The target was a lipocalin-like domain-containing protein from Flavobacteriaceae, possibly a single domain of it, with the sequence: MKKLLLLLTISLTMSCNDSKYAEAIVGEWECVSWIDTASSKEKCNNNAYFSFKKDMTYTSKVGAQETNGIYKIVDGVLYSTPKDKLEIAVEINTLNADTLSFTMSRSGNEEILTLIKKK

The starting binder was a 124-residue nanobody: QVQLVESGGGSVQAGGSLRLSCAASGSTGSIDAMAWFRQAPGKGREGVAVIFRGYALFDAVKGRFTISQDNAKNTLYLQMNSLKPEDTAMYYCAAAVKFGGSFILMSADEYQYWGQGTQVTVSS

Co-folded model of the target and the binder:
Amino acid sequence: MKKLLLLLTISLTMSCNDSKYAEAIVGEWECVSWIDTASSKEKCNNNAYFSFKKDMTYTSKVGAQETNGIYKIVDGVLYSTPKDKLEIAVEINTLNADTLSFTMSRSGNEEILTLIKKK
Amino acid sequence: QVQLVESGGGSVQAGGSLRLSCAASGSTGSIDAMAWFRQAPGKGREGVAVIFRGYALFDAVKGRFTISQDNAKNTLYLQMNSLKPEDTAMYYCAAAVKFGGSFILMSADEYQYWGQGTQVTVSS
């Protein structure tokens, strides 16, 4: 009884993190801050928008680039596969009911993106 | 500093199987990803399979190859079944140390450490 409850608690905690993220990420997200850490250039100017759906598909508009693809969340990491592109693992900095933040790095250049949930 | 040594390559008839191994040594505690890449003659180096923090990604060979890892020995494996002549290539083990942000799992540019390669030749 006590051991079973402990195992359930540990399992739920590990499963809860993925479940909580999977539930929380569903929705529409608008840019609040998008900083290129090398240049300190702010890139938000209505140019970043993300839509994550329950069916594990997403769409995004980042700058002039519109993207769609599939995603999943495993152990606090967002794995996205843009259509016709390689799968990307993205660390989630913050994900709760109203805030999503993650860091993107490509060719050694780090960008920190913070989004708020629409409505 | 990480050293990678591949083994298990060789010649095999189509339909056969091979198991590649990659032993990692040195400062292996900071490795976040280990992968197999291959390069066929006249072609670029392409990703085959990767393990990133326990997440395994298979290549486009419809599940014929399986990547696995022996956590106790820092050894990466590639089980190659139902081999075809187009699988003929030099196979490389690669390792990456985590950097913050994002990671393109099957991009060779993400990996800092490489073995010398092991040749796989599949005859019809």
């Amino acid at each position: 009884m006590k051991k079973l409850l402990l195992l359930l608690t540990i399992s739920l905690t590990m499963s809860c993190n993925d479940s909580k993220y999977a539930e929380a990420i569903v929705g529409e997200w608008e840019c609040v801050s998008w900083i290129d850490t090398a240049s300190s250039k702010e890139k938000c100017n209505n140019n970043a928008y993300f839509s994550f759906k329950k069916d594990m598909t997403y769409t995004s508009k980042v700058g002039a680039q519109e993207t769609n693809g599939i995603y999943k969340i495993v152990d606090g990491v967002l794995y996205s596969t843009p259509k016709d592109k390689l799968e990307i693992a993205v660390e989630i900095n913050t994900l709760n009911a109203d805030t999503l933040s993650f860091t993107m790095s490509r060719s050694g250049n780090e960008e920190i993106l913070t989004l708020i949930k629409k409505k | 500093q990480v050293q990678l040594v591949e083994s298990g390559g060789g010649s095999v008839q189509a339909g056969g199987s091979l198991r590649l191994s990659c032993a990692a040594s040195g400062s292996t505690g900071s490795i976040d990803a280990m992968a197999w890449f291959r390069q066929a003659p006249g072609k670029g180096r392409e990703g085959v399979a990767v393990i990133f923090r326990g997440y395994a990604l298979f290549d486009a060979v419809k599940g014929r190859f399986t990547i696995s890892q022996d956590n106790a020995k820092n050894t990466l494996y590639l089980q190659m079944n139902s081999l075809k002549p187009e699988d003929t290539a030099m196979y490389y083990c690669a390792a990456a140390v985590k950097f913050g942000g994002s990671f393109i799992l099957m991009s060779a540019d993400e990996y800092q450490y490489w073995g010398q390669g092991t040749q796989v030749t599949v005859s019809s």

The site lay mainly on β-strands of the target, centred on the stretch from Leu86 to Glu91 (numbering is sequential along each chain, without an antibody scheme). In the binder's CDR3 loop, Gly101, Phe103 and Leu105 formed main-chain hydrogen bonds with target Glu91, Ala89 and Glu87, respectively, much as neighbouring strands do. From CDR2, Phe52 and Tyr55 lay against target Tyr79, and Arg53 formed a salt bridge with target Glu91. All structures and effects on binding were computed rather than measured.

## Mutant 1

Gly54Asn, Phe103Ile and Ile104Thr together were predicted to improve binding. Ile103 kept the main-chain bond to target Ala89, while Thr104 reached target Ile88 as well as Leu86. Position 54 made no stable contact before or after. Elsewhere, binder Phe52 gained contact with target Val77, and Ser102 lost a main-chain hydrogen bond to target Ser105. No single change could be credited, and all three entered the parent sequence.

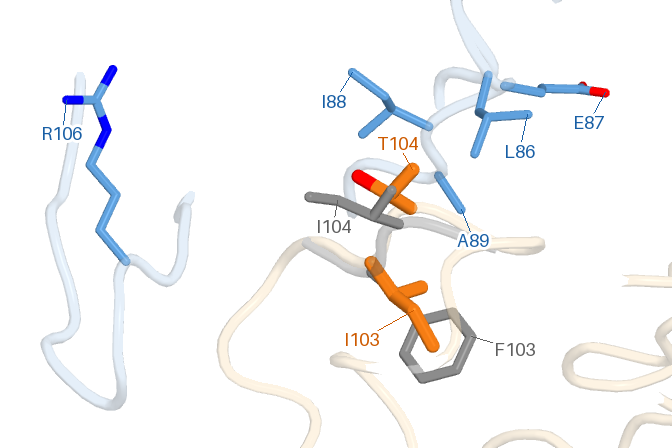
Ile104Thr and Phe103Ile beside target Leu86 to Ala89, with old side chains in gray, new ones in orange and target residues in blue. Dashes in these pictures mark polar contacts in a single prediction; only those that persist from model to model count as bonds in the text.

## Mutant 2

The predicted effect of Tyr55Trp, Phe99Asp and Ser102Glu was strongly negative. The binder shifted, losing the hydrogen bonds from Tyr55 to target Lys72 and Glu87, and Glu102 paired with target Lys41 outside the original site. Asp99 replaced a ring that had rested on target Glu91, so charge repulsion may have contributed.

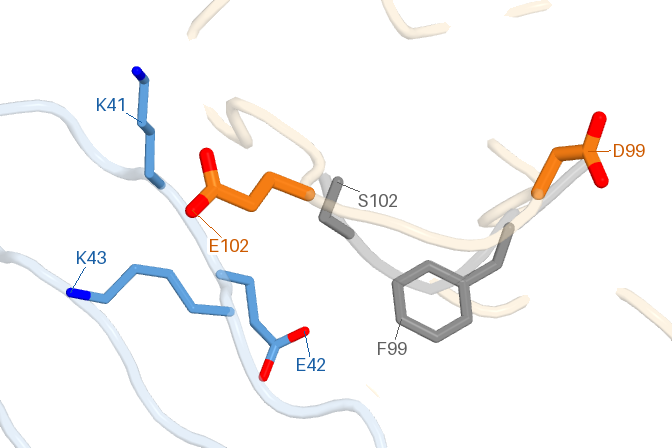
Ser102Glu and Phe99Asp near target Lys41 and Lys43, with the old binder laid onto the new pose.

## Mutant 3

With Gly101Gln, Ser102Met and Thr104Phe, predicted affinity was far lower, and the binder could not be placed reliably. The parent residues had met target Glu91, Val90, Ser105, Leu86 and Ile88. Each replacement was bulkier, which may have crowded a segment running close along the target's main chain.

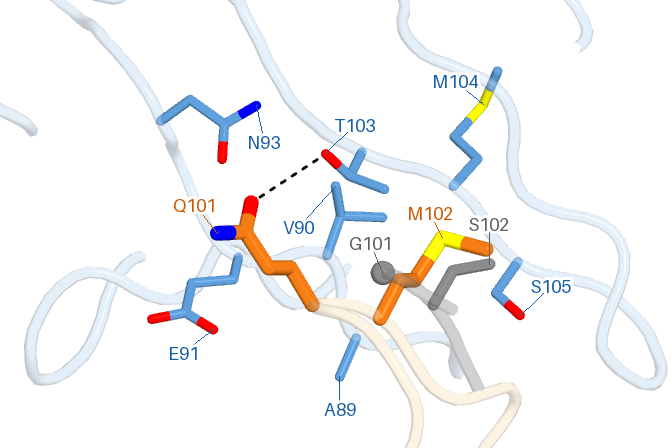
Ser102Met and Gly101Gln near target Val90, Glu91 and Ser105.

## Mutant 4

Tyr55Arg, Ser102Ala and Thr104Ile were predicted to impair binding severely, leaving no dependable model of the complex. Alanine lacks the hydroxyl through which Ser102 had bonded to the main chain of target Ser105. Arginine, meanwhile, would bring a positive charge near target Lys72, a plausible further cost.

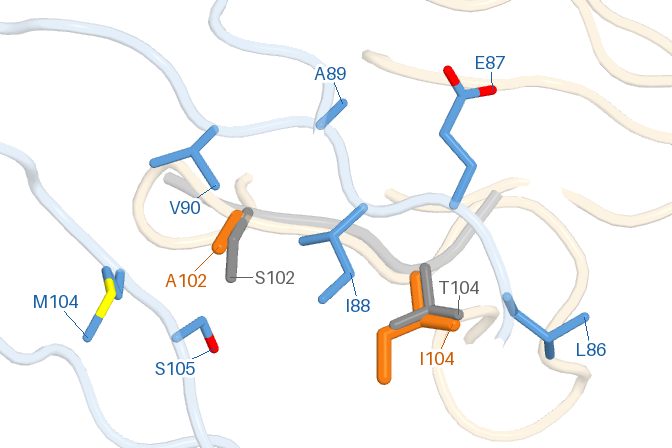
Ser102Ala and Thr104Ile beside target Leu86, Ile88, Val90 and Ser105.

## Mutant 5

Combining Leu57Ser, Gly100Asp and Met106Ile had a large negative predicted effect. In the parent sequence, Leu57 had lain against target Glu87 and Met106 against target Leu86, whereas Gly100 only grazed the surface around target Ser105. The mutant's placement was uncertain, so its contacts could not explain the loss.

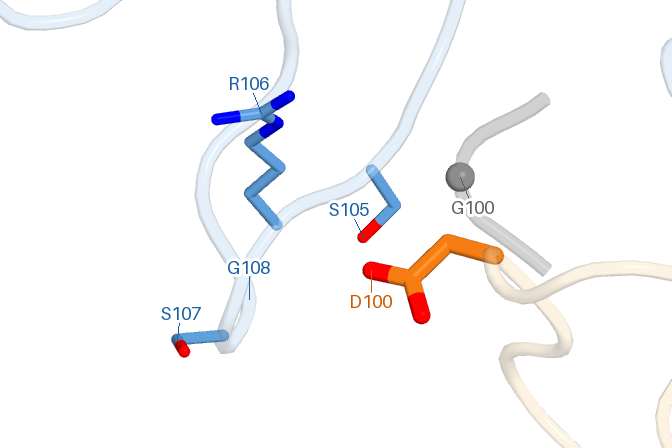
Gly100Asp near target Ser105 to Gly108, with the mutant laid onto the parent's pose.

## Mutant 6

Phe52Tyr, Lys98Asp and Met106Val gave much lower predicted affinity and no well-defined complex. Phe52 had rested on target Val77, Tyr79 and Ala89, a largely nonpolar patch where an added hydroxyl might be costly to bury. Valine also shortened the side chain that had reached target Leu86, while Lys98 had no persistent contact to lose in this parent.

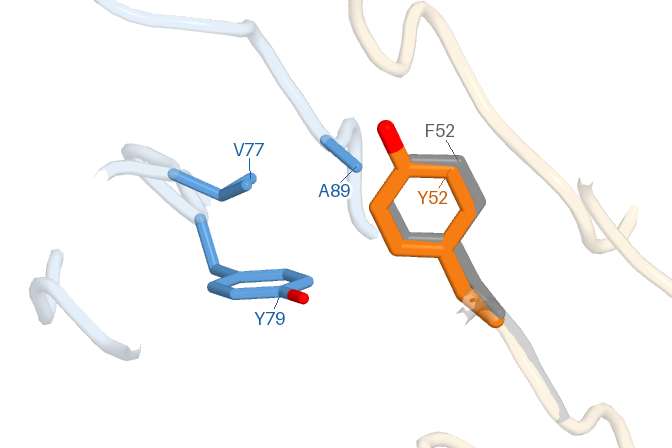
Phe52Tyr beside target Val77, Tyr79 and Ala89, with the mutant laid onto the parent's pose.

## Mutant 7

For Tyr55Asn, Phe99Ile and Gly101Phe, the predicted effect was sharply negative. No reliable arrangement emerged. Asparagine was probably too short to span target Lys72, Tyr79 and Glu87 as tyrosine had, and the other changes both altered residues that had engaged target Glu91.

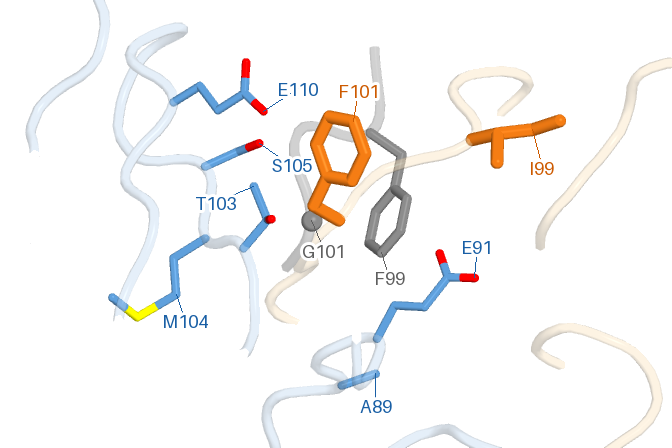
Gly101Phe and Phe99Ile near target Glu91, Thr103 and Ser105.

## Mutant 8

With Ala56Thr, Leu57Ser and Phe58Ser, predicted affinity was higher. The contacts did not explain why: positions 56 and 58 had no stable partner before or after, and Ser57 only brushed target Glu87. Binder Thr104 and Met106 also lost their contacts with target Ile88 and Leu86, respectively. Since Leu57Ser was tolerated here, the loss in mutant 5 more likely involved Gly100Asp or Met106Ile. Mutant 8 became the parent sequence.

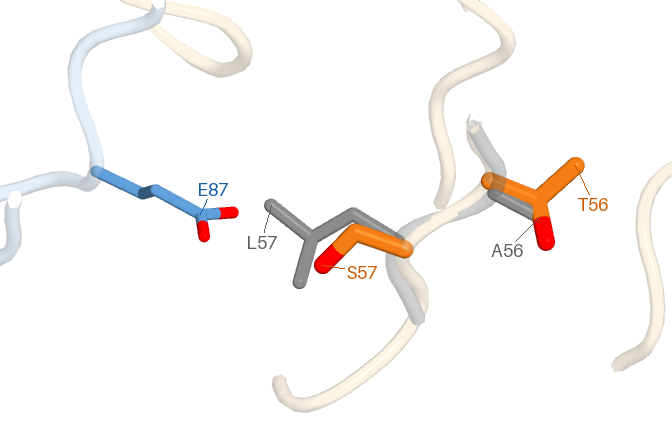
Leu57Ser and Ala56Thr near target Glu87.

## Mutant 9

Phe99Leu, Thr104Val and Leu105Asn were predicted to impair binding greatly, and the binder's position became uncertain. Leu105 had nestled among target Tyr79, Glu87 and Ala89. Asparagine is similar in size but polar, and was probably a poor substitute against an aromatic ring and a methyl group.

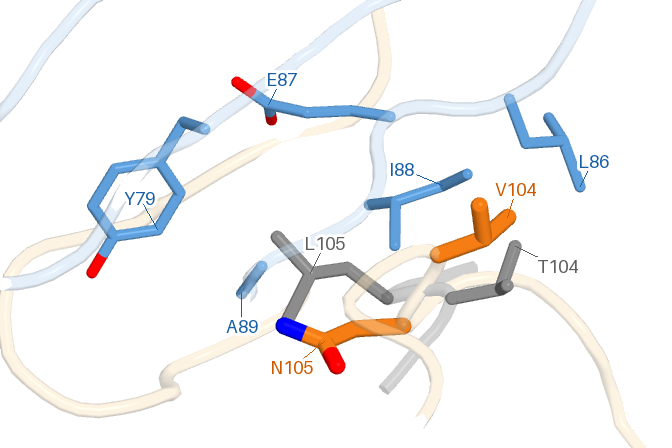
Leu105Asn and Thr104Val beside target Tyr79 and Leu86 to Ala89, with the mutant laid onto the parent's pose.

## Mutant 10

Tyr55Phe, Gly101Arg and Ser102Gln had a strongly negative predicted effect. Phe55 still lay against target Lys72, Tyr79 and Glu87 but, lacking a hydroxyl, lost its hydrogen bonds. Arg101 reached target Thr103, and Gln102 gained packing with target Ile88 and Ser105 while losing the bond to the latter's main chain. Binder Phe99 also left target Glu91. The added packing apparently did not compensate for these losses.

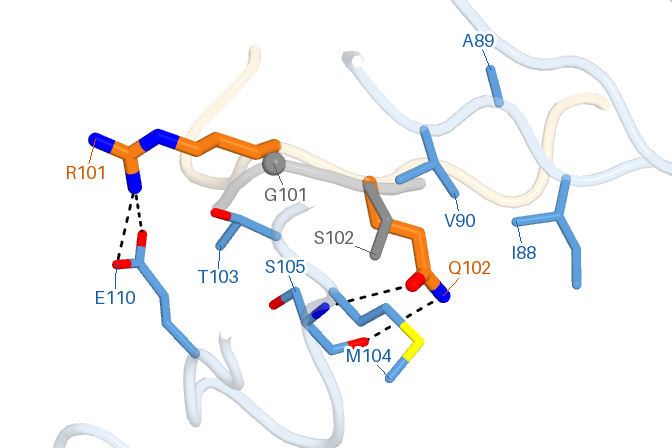
Ser102Gln and Gly101Arg beside target Ile88, Val90 and Thr103 to Ser105.

## Mutant 11

After Phe52Leu, Tyr55Pro and Ser102Gly, predicted affinity was far lower. Leu52 only skimmed the patch that phenylalanine had covered, Pro55 held no lasting contact, and Gly102 touched the target lightly. The binder moved, with Gly101 exchanging its main-chain partner, target Glu91, for Ser105. Losing both CDR2 rings and the serine hydroxyl may have removed what held it in place.

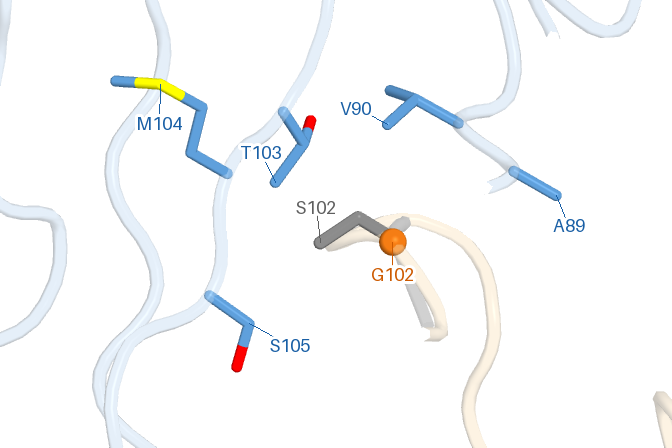
Ser102Gly near target Ala89, Val90 and Thr103 to Ser105.

## Mutant 12

Tyr55Phe, Gly100Asp and the reversion Ile103Phe were predicted to impair binding markedly, and no trustworthy pose was obtained. The hydroxyl that had bonded to target Lys72 and Glu87 was again missing. Gly100Asp recurred from mutant 5 and may have restricted the loop or repelled target Glu110, but neither change was tested alone.

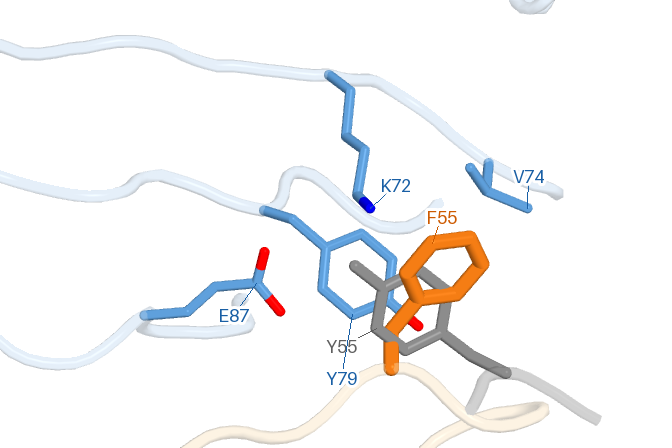
Tyr55Phe beside target Lys72, Tyr79 and Glu87.

## Mutant 13

The changes Phe99Leu, Ser102Gly and Ile103Val gave much lower predicted affinity. Val103 packed against target Ala89, but Leu99 lost contact with target Glu91, and Gly102 traded the serine's contacts for a main-chain bond to target Ala89. As in mutant 11, which shared Ser102Gly, binder Gly101 switched from target Glu91 to Ser105. This suggested that the serine helped keep the loop in register.

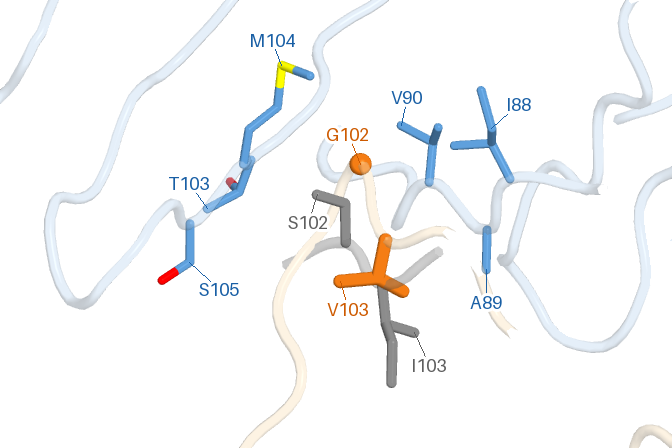
Ser102Gly and Ile103Val beside target Ala89, Val90 and Ser105.

## Mutant 14

For Gly100Tyr, Gly101Leu and Leu105Ile, the predicted effect was large and negative, with no credible placement of the binder. Glycine permits main-chain angles that other residues disfavour, so replacing both glycines may have hindered the loop's approach to target Glu91. Isoleucine also reshaped the side chain facing target Tyr79.

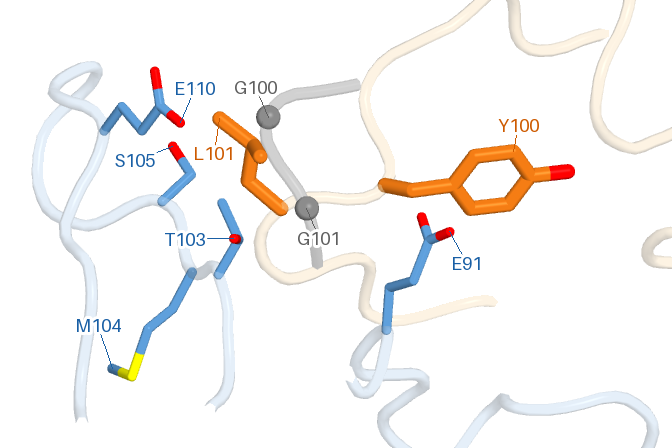
Gly101Leu and Gly100Tyr near target Glu91, Ser105 and Glu110.

## Mutant 15

Tyr55Phe, Gly101Leu and Ile103Asp were predicted to impair binding heavily. The complex was poorly defined, leaving the cause open. Besides removing the tyrosine hydroxyl and enlarging Gly101, the changes put a charge on the residue paired with target Ala89, where shedding water could be unfavourable.

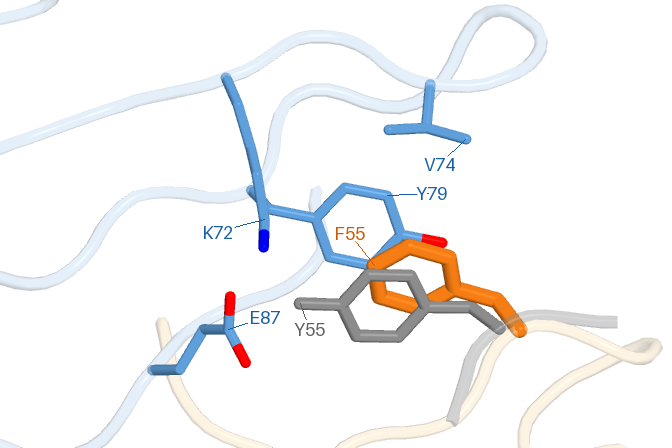
Tyr55Phe near target Lys72, Tyr79 and Glu87, with the mutant laid onto the parent's pose.

## Mutant 16

With Phe99Met, Gly100Pro and Leu105Ile, predicted affinity was again far lower. Ile105 kept its bond and packing with target Glu87 but no longer reached Tyr79 or Ala89, suggesting that leucine's shape mattered as well as its hydrophobicity. Met99 lost target Glu91, and binder Phe52 lost target Val77. Renewed contacts from binder Ser102 and Met106 evidently did not make up the difference.

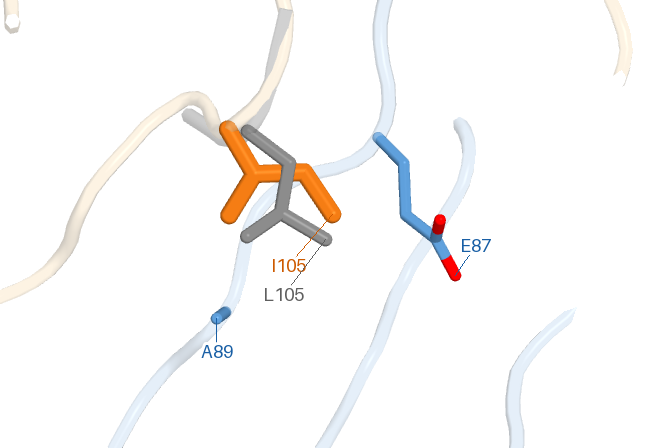
Leu105Ile beside target Glu87 and Ala89, with the old binder laid onto the new pose.

## Mutant 17

Gly100Glu, Gly101Ser and Ile103Gly had a strongly negative predicted effect. Glu100 and Ser101 both gained hydrogen bonds to target Ser105, and the main-chain pairing survived, but binder Phe52 and Phe99 lost contact with target Val77 and Glu91, respectively. These contacts explained the result only partly; glycine at position 103 may also have made the paired segment too flexible.

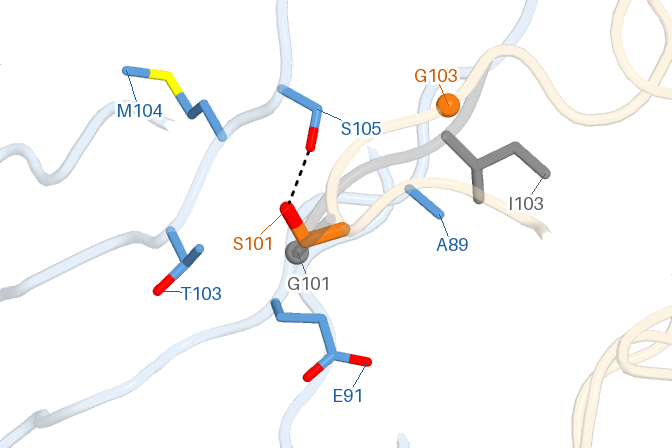
Gly101Ser and Ile103Gly beside target Ala89, Glu91, Thr103 and Ser105.

## What the target asked of a binder

The best design was mutant 8, carrying Gly54Asn, Ala56Thr, Leu57Ser, Phe58Ser, Phe103Ile and Ile104Thr, with a predicted affinity far higher than that of the starting nanobody. Its sequence was: QVQLVESGGGSVQAGGSLRLSCAASGSTGSIDAMAWFRQAPGKGREGVAVIFRNYTSSDAVKGRFTISQDNAKNTLYLQMNSLKPEDTAMYYCAAAVKFGGSITLMSADEYQYWGQGTQVTVSS

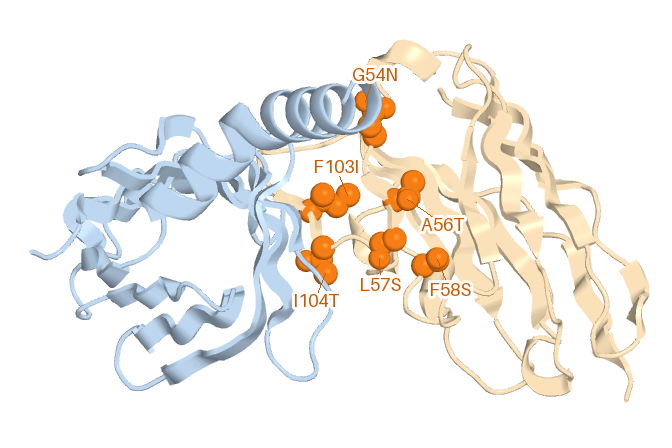
The final complex, with the target in pale blue, the binder in pale orange and side chains that differ from the start as orange spheres.

Because changes always came in groups, preferences at single positions remained inferences. The predictions favoured a CDR3 whose main chain paired with target Glu91, Ala89 and Glu87 through binder positions 101, 103 and 105. That loop fared best with Phe99 against target Glu91, glycines at 100 and 101, a small hydroxyl-bearing serine at 102, isoleucine at 103, threonine at 104 and a leucine at 105 reaching target Tyr79. In CDR2, they favoured the nonpolar ring of Phe52 over target Val77, Tyr79 and Ala89, the positive charge of Arg53 (never varied) at target Glu91, and both the ring and hydroxyl of Tyr55 at target Lys72 and Glu87.

Small polar residues were accommodated at the peripheral binder positions 54 and 56 to 58. The predictions disfavoured combinations that enlarged the CDR3 glycines or replaced Tyr55, Ser102 or Leu105, even when the new side chains made additional contacts.